# Replication factor A protein 3 and a helical minibinder: a case study in interface mutations

The target is replication factor A protein 3 from Gigasporaceae.

Target sequence: MSSENPRSPRINSALRAKYRGETVRLIGKVLEASSKTAKLEASDKGQVQVVLKPGLDEPLNPESYIEVIGRVNDDLSIKEYNHLAIRDPFDLEAYDLAVQLWQRYPNIF

Starting binder: DEDEELVEIFIRLKARMKGKSKAEIIKLIKEVLSSLSKRRRKVFKLLLSSFFDFYFEINTDEDFRREIEELLNQ

Co-folded model of the target and the binder:
Amino acid sequence: MSSENPRSPRINSALRAKYRGETVRLIGKVLEASSKTAKLEASDKGQVQVVLKPGLDEPLNPESYIEVIGRVNDDLSIKEYNHLAIRDPFDLEAYDLAVQLWQRYPNIF
Amino acid sequence: DEDEELVEIFIRLKARMKGKSKAEIIKLIKEVLSSLSKRRRKVFKLLLSSFFDFYFEINTDEDFRREIEELLNQ
Repeated sequence: MSSENPRSPRINSALRAKYRGETVRLIGKVLEASSKTAKLEASDKGQVQVVLKPGLDEPLNPESYIEVIGRVNDDLSIKEYNHLAIRDPFDLEAYDLAVQLWQRYPNIF
Repeated sequence: DEDEELVEIFIRLKARMKGKSKAEIIKLIKEVLSSLSKRRRKVFKLLLSSFFDFYFEINTDEDFRREIEELLNQ
């Protein structure tokens, strides 16, 4: 997955507007999910709708953490290409600081 | 400011890792992490994890990858 794709930027909910039409990585806590969609709480506490890829997978578990790799739609939802389980507990506040540093210092990280 | 200091520490660590053996690199990372506050350590581990994810896309060494992952995911 990650080794075969271009390095996609790691973002929070606010950064989605900057990356419309692009593939991004976003970590969030699952707030609710169905077989077709999920709502995540991103690292900046914004809510993000994800259109899950079709498949036979079980619905995502609320309160779990995932990293979604996908395309930012014009309405700022994310069309999922794939997701990865993130180990609990995950510190979203620390991650948001990392996101801010990656954005602020793109030539260092 | 706090963010700039963490970035400077990261830059210095990258420079110190050049030319070092993998065992020396592990030791350097442990030293830097131990010098950071608990909160800075969490952020710094995320920065290092991203850096080493890129490194391991180019360089194959499963033992070293495992050591780095154990160090950064604690």

The structures described here, and every effect on binding attributed to a mutation, are computed predictions; nothing was measured.

## D3N/K42M/F54M

Against the template, here still the starting design, D3N/K42M/F54M likely loses on binding. In the template, binder Asp3, on helix 1, packs on target Leu101 and forms a salt bridge with target Arg104. Asn3 retains only a faint contact with Leu97. On helix 3, Lys42 gives up a salt bridge with target Asp91, although Met42 packs on Phe90, Asp91 and Ala94. Met54 loses the packing of Phe54 on target Arg7. A plausible reason is the loss of two charge pairs, but the three mutations are not separated. The template is unchanged.

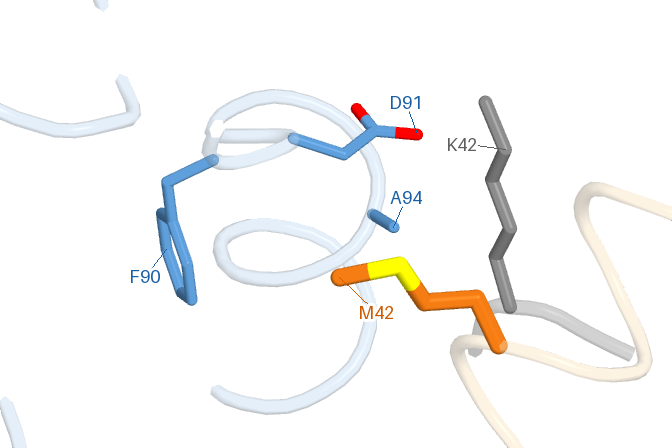
K42M, with target residues Phe90, Asp91 and Ala94; the old side chain is gray, the new one orange and the target's residues blue. These views use one predicted model apiece and draw its polar contacts as dashes; the description keeps to bonds found in a majority of the models.

## R39L/D53E

With R39L/D53E in place, binding is predicted to rise, and this variant becomes the template. Both positions lie on binder helix 3. Arg39 only grazes target Glu93, Ala94 and Leu97, whereas Leu39 packs firmly on Leu97. Asp53 forms a salt bridge with target Arg10; the longer Glu53 reaches Arg7, Arg10 and Arg25. Nearby, binder Glu57 also pairs with Arg7. The likely logic is like meeting like: a nonpolar side chain against a nonpolar patch, and an acid among arginines. The share owed to each mutation remains unknown.

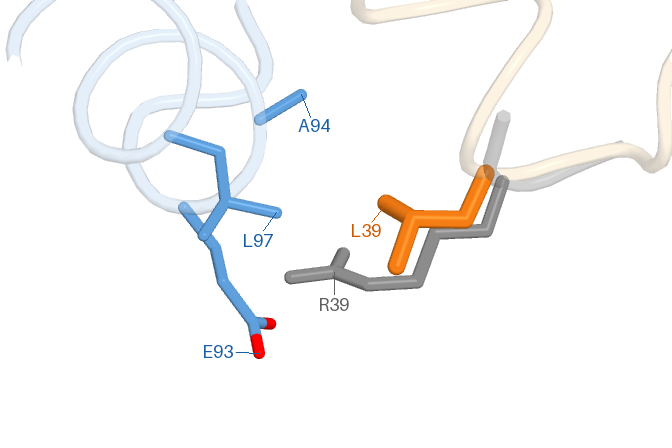
R39L, with target residues Glu93, Ala94 and Leu97.

## D3I

The predicted effect of D3I on binding is negative, so the template stands. The mutation replaces the acid at binder position 3 with a branched, nonpolar side chain. Ile3 packs on target Gln100, Leu101, Arg104 and Tyr105, a broader set of neighbors than Asp3 has, but it cannot form the salt bridge with Arg104. Binder Val7 and Ile11 also each lose a packing contact at the target's C-terminal loop, while other contacts appear. The extra packing apparently does not repay the lost charge pairing.

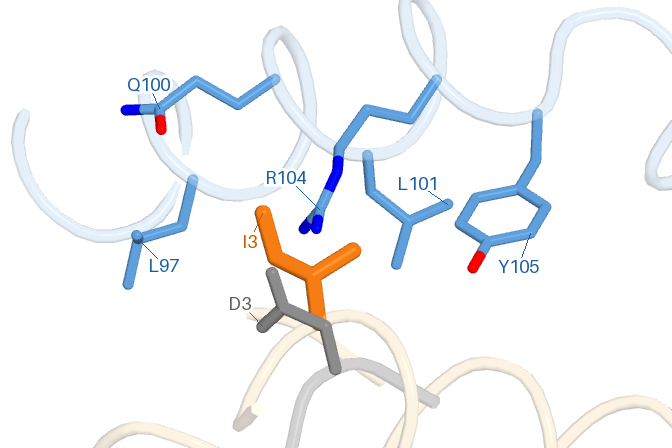
D3I, with target residues Leu97, Gln100, Leu101, Arg104 and Tyr105.

## D3E

D3E is predicted to be binding-neutral, and the template is kept. The mutation lengthens the side chain at binder position 3 by one methylene group and preserves its negative charge. The modelled contacts are the same before and after: the residue packs on target Leu101 and forms a salt bridge with Arg104. Since either acid can pair with the arginine, the similar result is unsurprising. Length seems to matter little here as long as the charge is present.

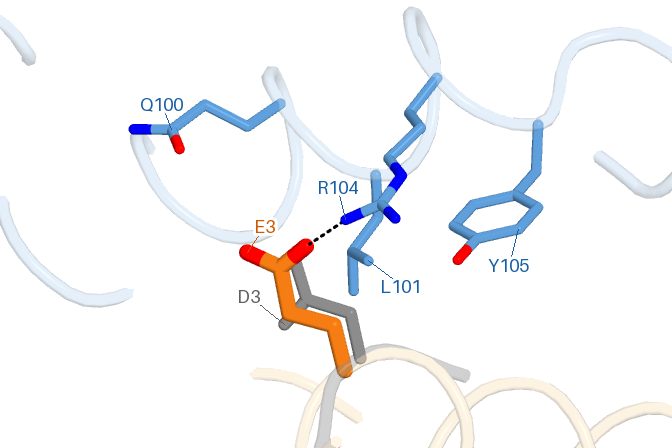
D3E, with target residues Gln100, Leu101, Arg104 and Tyr105.

## E4A

With E4A, the predicted affinity of the binder for the target stays where it was, and so does the template. Glu4, on binder helix 1, makes only a marginal contact with target Tyr105, and Ala4 does the same. Trimming a side chain that contributes so little should cost little. The model also loses the salt bridge between binder Glu57 and target Arg7, far from the mutation, with no visible penalty. That bridge may be variable rather than essential.

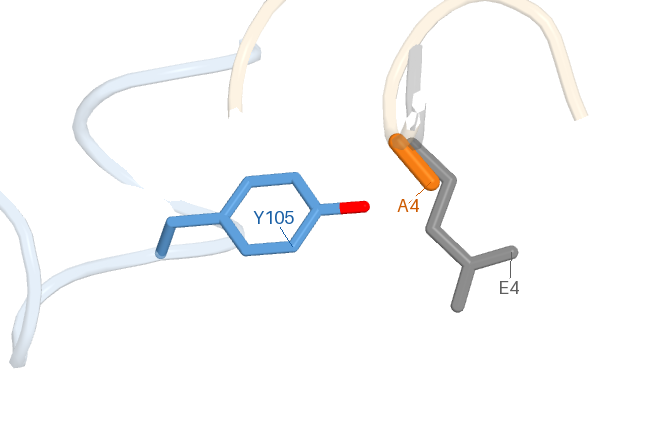
E4A, with target residue Tyr105.

## L46R

Introduce L46R and what you get is a large predicted decline in binding; the template is retained. Leu46 sits on binder helix 3, where it packs on target Phe90, Ala94, Tyr95 and Ala98, a largely nonpolar surface. For the arginine variant, the prediction settles on no reliable placement of the binder, so there are no new contacts to interpret. The probable reason is that a long, charged side chain is poorly suited to a site that had been filled by a nonpolar one.

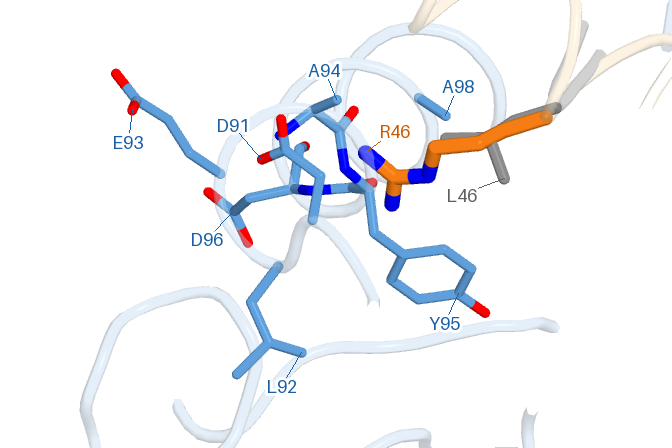
L46R, laid onto the earlier design's pose, with target residues Asp91, Leu92, Glu93, Ala94, Tyr95, Asp96 and Ala98.

## L46F

Against the template, L46F likely wins on binding, and it is carried forward. The same helix 3 position now holds a larger, aromatic side chain. Phe46 keeps all the packing partners of Leu46, namely target Phe90, Ala94, Tyr95 and Ala98, and adds Trp102. Binder Glu53 loses its salt bridge with Arg7 in this model, yet the predicted result is still favorable. With only one mutation made, the gain belongs to L46F, and the added aromatic surface is its likely source.

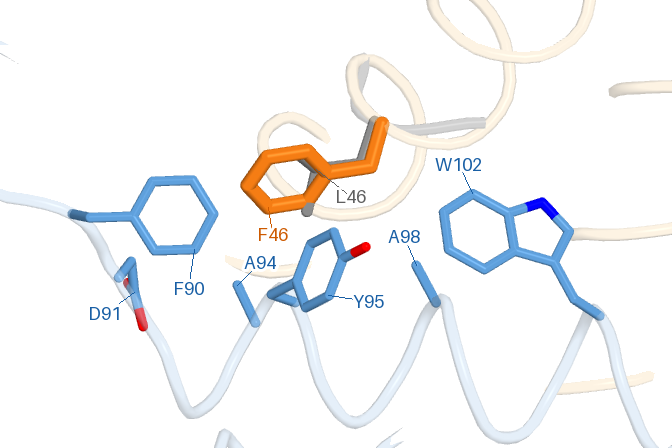
L46F, with target residues Phe90, Asp91, Ala94, Tyr95, Ala98 and Trp102.

## D3Y

With D3Y in place, binding is predicted to stay level, and the template does not change. Tyr3 gives up both the packing of Asp3 on target Leu101 and its salt bridge with Arg104, and packs on Leu97 instead. The neighboring binder residue, Glu4, then forms a salt bridge with Arg104, as well as a hydrogen bond and packing with Tyr105. This substitute acid may explain why losing Asp3 costs nothing here, in contrast to D3I, where no such replacement appears.

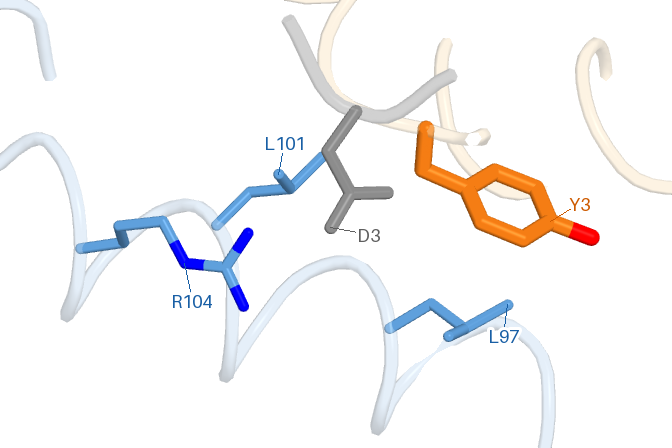
D3Y, with target residues Leu97, Leu101 and Arg104.

## D1Q/F46L/L47P

The predicted effect of D1Q/F46L/L47P on binding is strongly negative, and the template remains in place. D1Q removes the acid that pairs with target Arg104 from the binder's N-terminal loop. F46L restores the starting residue and gives up contact with Trp102. Leu47, in the template, packs on Ala98, Leu101, Trp102 and Phe109. No dependable pose emerges, so the new contacts cannot be read. Proline is a poor fit within a helix, which makes L47P a reasonable suspect, though the variant does not isolate it.

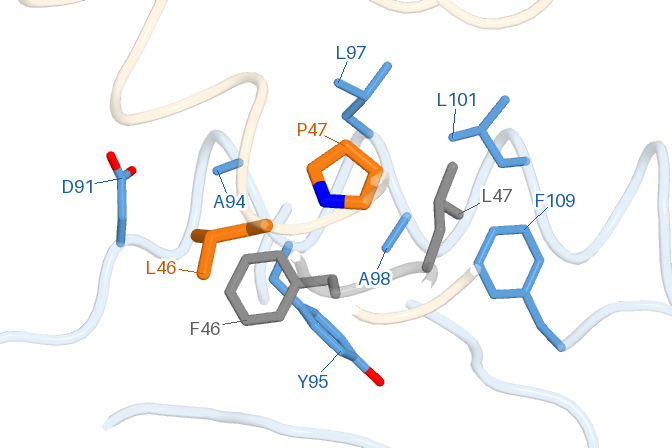
F46L and L47P, with target residues Asp91, Ala94, Tyr95, Leu97, Ala98, Leu101 and Phe109.

## L39E/V43I/T60P

L39E/V43I/T60P is predicted to be a large loss for binding, and it is set aside. On binder helix 3, Leu39 packs on target Ala94 and Leu97, while Glu39 makes no lasting contact. Ile43 still packs on Leu97 and Ala98 but no longer on Ala94. Position 60, in a loop, does not touch the target reliably either way. An acid is a poor replacement for a nonpolar side chain at position 39, which may be part of the problem, but the visible contact losses look modest for so large a drop.

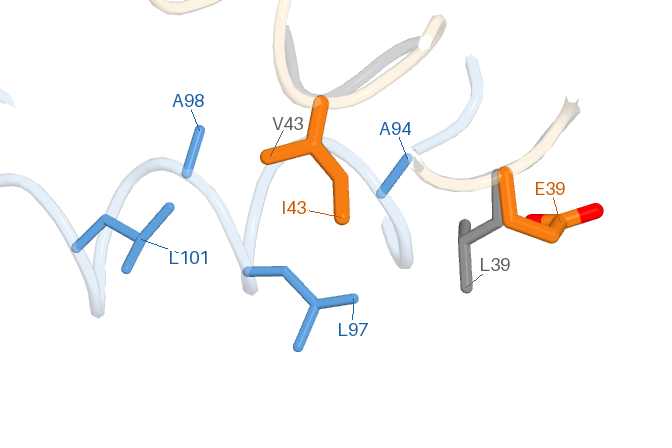
V43I and L39E, with target residues Ala94, Leu97, Ala98 and Leu101.

## F10L/L47F/E53D

With F10L/L47F/E53D, the predicted affinity of the binder for the target falls sharply, leaving the template as before. Leu10 packs on target Ile108 and Phe109, just as Phe10 does. Phe47 keeps every partner of Leu47 and adds Ile108. Asp53, however, loses the salt bridges of Glu53 with Arg10 and Arg25 and only brushes Arg7. Binder Val7, Ile11 and Val43 each shed a contact too. The shorter acid's weaker reach is one likely factor; the contacts do not fully account for the size of the loss.

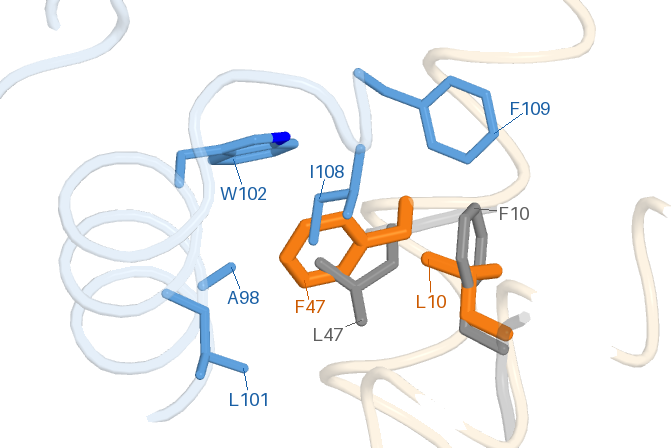
L47F and F10L, with target residues Ala98, Leu101, Trp102, Ile108 and Phe109.

## F10Y/S50Q/F54G

Introduce F10Y/S50Q/F54G and what you get is a predicted improvement in binding; this variant becomes the new template. Tyr10 packs on target Ile108 and Phe109, as Phe10 does. Gln50 preserves both roles of Ser50, a hydrogen bond to Arg10 and packing on Trp102. Position 54 has no stable target contact before or after. The one listed gain is a salt bridge between binder Glu53 and target Arg7. That added charge pair may help, but the contacts do not show which mutation is responsible.

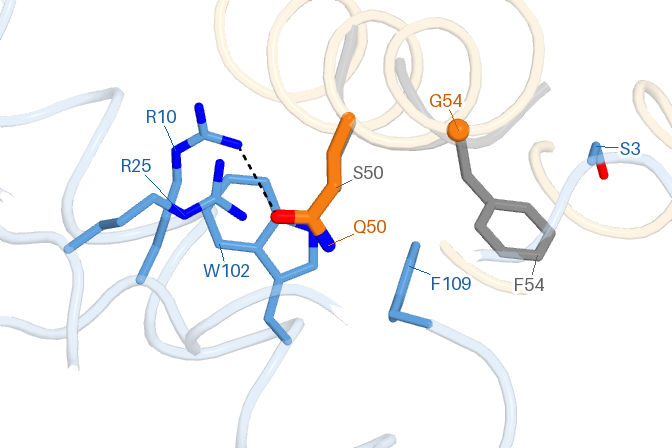
S50Q and F54G, with target residues Ser3, Arg10, Arg25, Trp102 and Phe109.

## V7L/K42Y/Q50F

Against the template, V7L/K42Y/Q50F likely loses on binding by a wide margin, and it is not adopted. Leu7 gives up target Ile108 and Phe109, keeping Tyr105 and adding Leu101. Tyr42 loses the salt bridge of Lys42 with Asp91. Phe50 gains packing on Arg10, Tyr95, Ala98 and Phe109 and keeps Trp102, but cannot make the hydrogen bond of Gln50 to Arg10. Binder Asp1 and Leu39 lose their contacts as well. More aromatic packing evidently does not offset the combined loss of polar pairing and nonpolar contacts elsewhere.

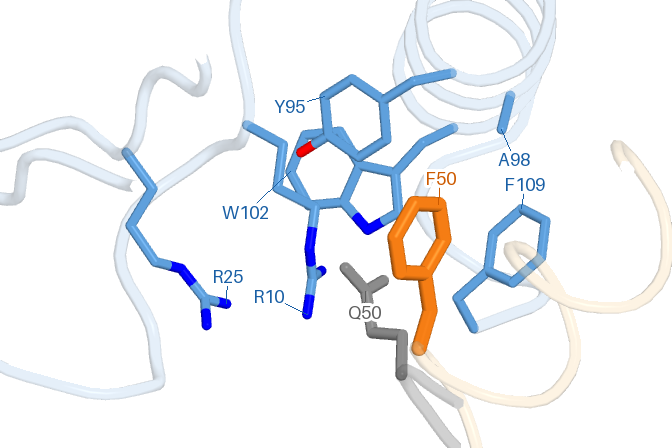
Q50F, with target residues Arg10, Arg25, Tyr95, Ala98, Trp102 and Phe109.

## D3E/F46D

With D3E/F46D in place, binding is predicted to fall steeply, so the template stays. The binder also takes up a different pose, which means the contacts cannot be compared one for one. Asp46 forms a salt bridge with target Arg104 and a hydrogen bond to Tyr105, in place of the broad packing of Phe46. Glu3 has no steady contact. Since D3E alone was neutral in an earlier template, F46D is the likelier cause: a small, charged side chain cannot replace an aromatic one on a nonpolar surface.

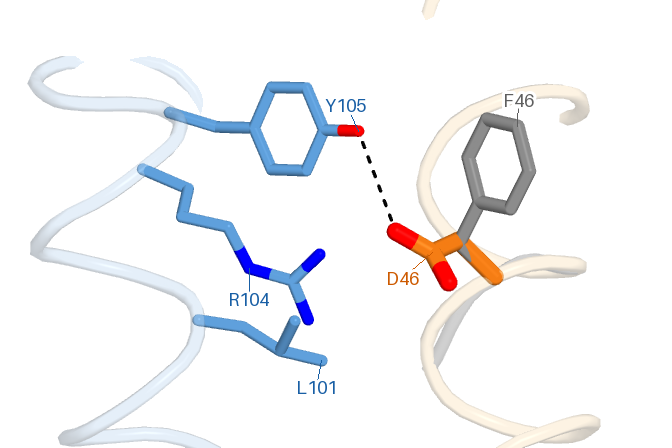
F46D, with the old binder laid onto the new pose and target residues Leu101, Arg104 and Tyr105.

## Y10T/K42M/F46A

The predicted effect of Y10T/K42M/F46A on binding is strongly negative, and the template is unaltered. In the template, Tyr10 packs on target Ile108 and Phe109, Lys42 pairs with Asp91, and Phe46 covers Phe90, Ala94, Tyr95, Ala98 and Trp102. The variant has no trustworthy pose, so its own contacts are unknown. Two aromatic side chains shrink and one charge disappears, and the combined loss of nonpolar surface is a plausible reason. The mutations cannot be ranked against one another.

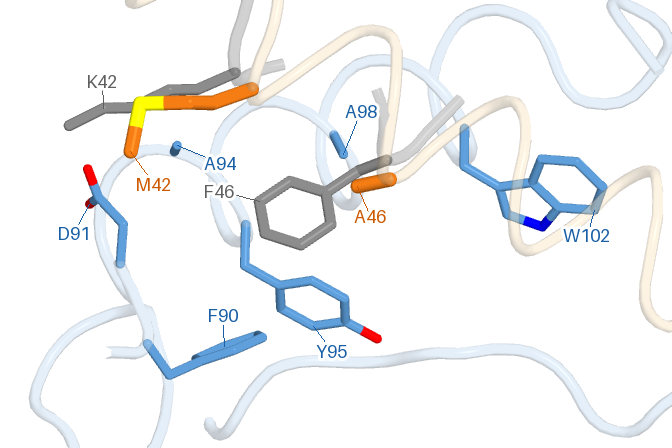
F46A and K42M, with target residues Phe90, Asp91, Ala94, Tyr95, Ala98 and Trp102.

## F46T/L47R

F46T/L47R is predicted to be a large loss for binding, and the template persists. These adjacent helix 3 residues together pack on much of the target's helical surface: Phe46 from Phe90 to Trp102, and Leu47 on Ala98, Leu101, Trp102 and Phe109. Once again the model offers no convincing placement. Threonine is smaller and more polar than phenylalanine, and arginine brings charge to a nonpolar site. Either change could be harmful, and the pair does not reveal which matters more.

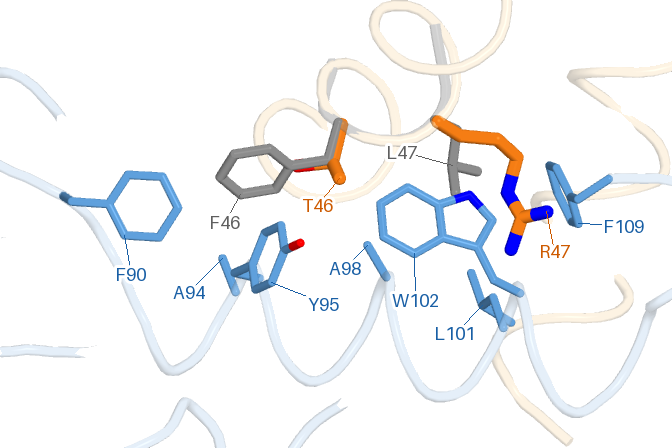
F46T and L47R, laid onto the earlier design's pose, with target residues Phe90, Ala94, Tyr95, Ala98, Leu101, Trp102 and Phe109.

## Y10T/K42Y

With Y10T/K42Y, the predicted affinity of the binder for the target drops heavily, and the template holds. Thr10 still packs on target Ile108 and Phe109, though with a smaller, nonaromatic side chain. Tyr42 only skims Ala94, losing the packing of Lys42 and its salt bridge with Asp91. Binder Asp1 also loses its salt bridge with Arg104. The missing positive charge opposite Asp91 is a likely contributor, but Y10T may share the blame.

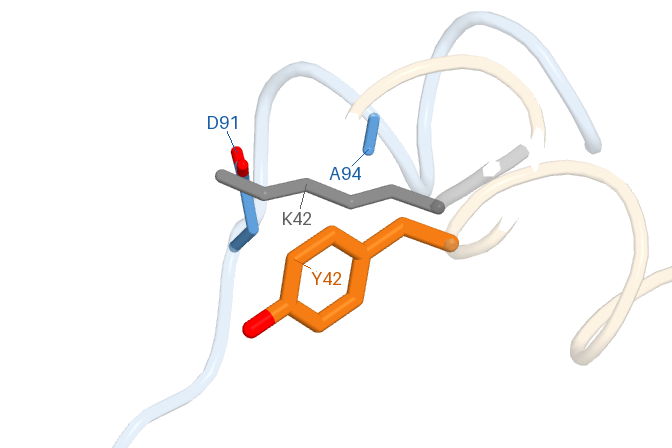
K42Y, with target residues Asp91 and Ala94.

## K14M/L39Y

Introduce K14M/L39Y and what you get is no predicted shift in binding, so the template is kept. Lys14, on binder helix 1, barely reaches target Ile108, and Met14 has no steady contact. Tyr39 packs on Ala94 and Leu97 exactly as Leu39 does, which suggests that an aromatic side chain can also serve this nonpolar patch. Asp1 loses its salt bridge with Arg104 and Phe46 its packing on Trp102, while Val7 gains Leu101. These shifts appear to balance out.

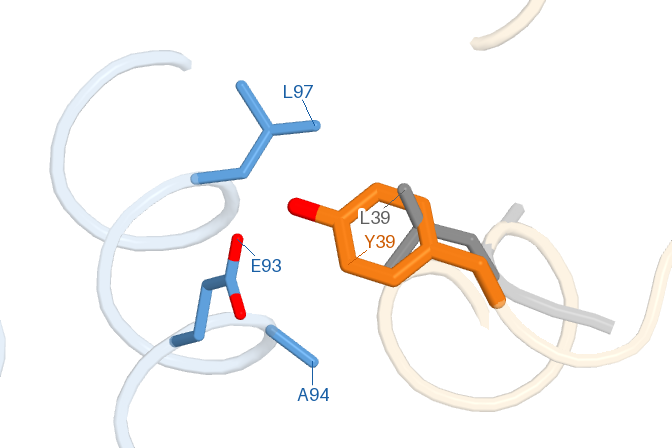
L39Y, with target residues Glu93, Ala94 and Leu97.

## The resulting design

The best design overall is the F10Y/S50Q/F54G variant, which also carries R39L, D53E and L46F from the earlier steps. Its predicted binding is far better than that of the starting design, and its modelled interface is confident.

Final binder: DEDEELVEIYIRLKARMKGKSKAEIIKLIKEVLSSLSKLRRKVFKFLLSQFFEGYFEINTDEDFRREIEELLNQ

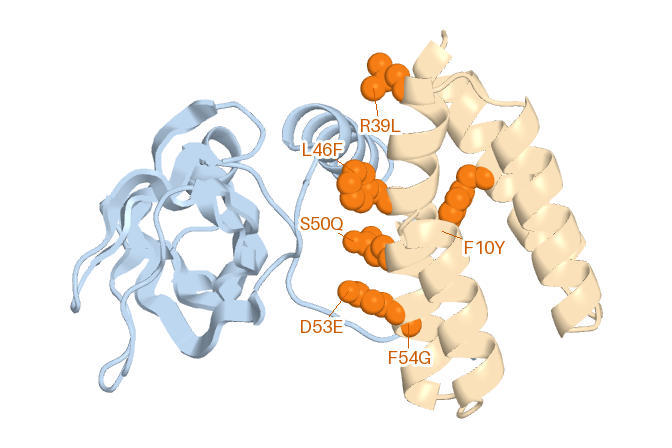
The whole final complex, with the target in pale blue, the binder in pale orange and the side chains that differ from the start as orange spheres.

## What this target wants from a binder

The predictions favor a binder helix that lays a nonpolar face on the target's helix from Ala94 to Trp102, with charged residues around it. Position 46 is the clearest case. Phenylalanine improves on leucine and arginine is severely harmful, each tested alone; aspartate, alanine and threonine appear only in failing combinations. Position 47 favors leucine, since proline, phenylalanine and arginine all sit in variants that do much worse, though never alone. Position 39 accepts leucine or tyrosine, while glutamate there accompanies a large loss.

On helix 1, position 10 seems to want an aromatic side chain against Ile108 and Phe109. Tyrosine is present in the best design, and leucine and threonine occur only in losing combinations. Val7 is best left alone, on the thinner evidence of one combined variant.

Charge should answer charge. Target Arg104 favors an acid nearby: aspartate and glutamate are equivalent at position 3, isoleucine is worse, and tyrosine is tolerated when Glu4 takes over the pairing. Target Arg7, Arg10 and Arg25 favor glutamate at position 53, with glutamine at position 50 as a polar companion. Lysine at position 42 suits Asp91; every variant that replaces it with methionine or tyrosine loses, always alongside other mutations.

What to avoid is charge or a much smaller side chain at position 46, proline in the contacting helix, and extra packing bought by giving up a salt bridge or hydrogen bond. Positions 4 and 14 matter less and leave room for change.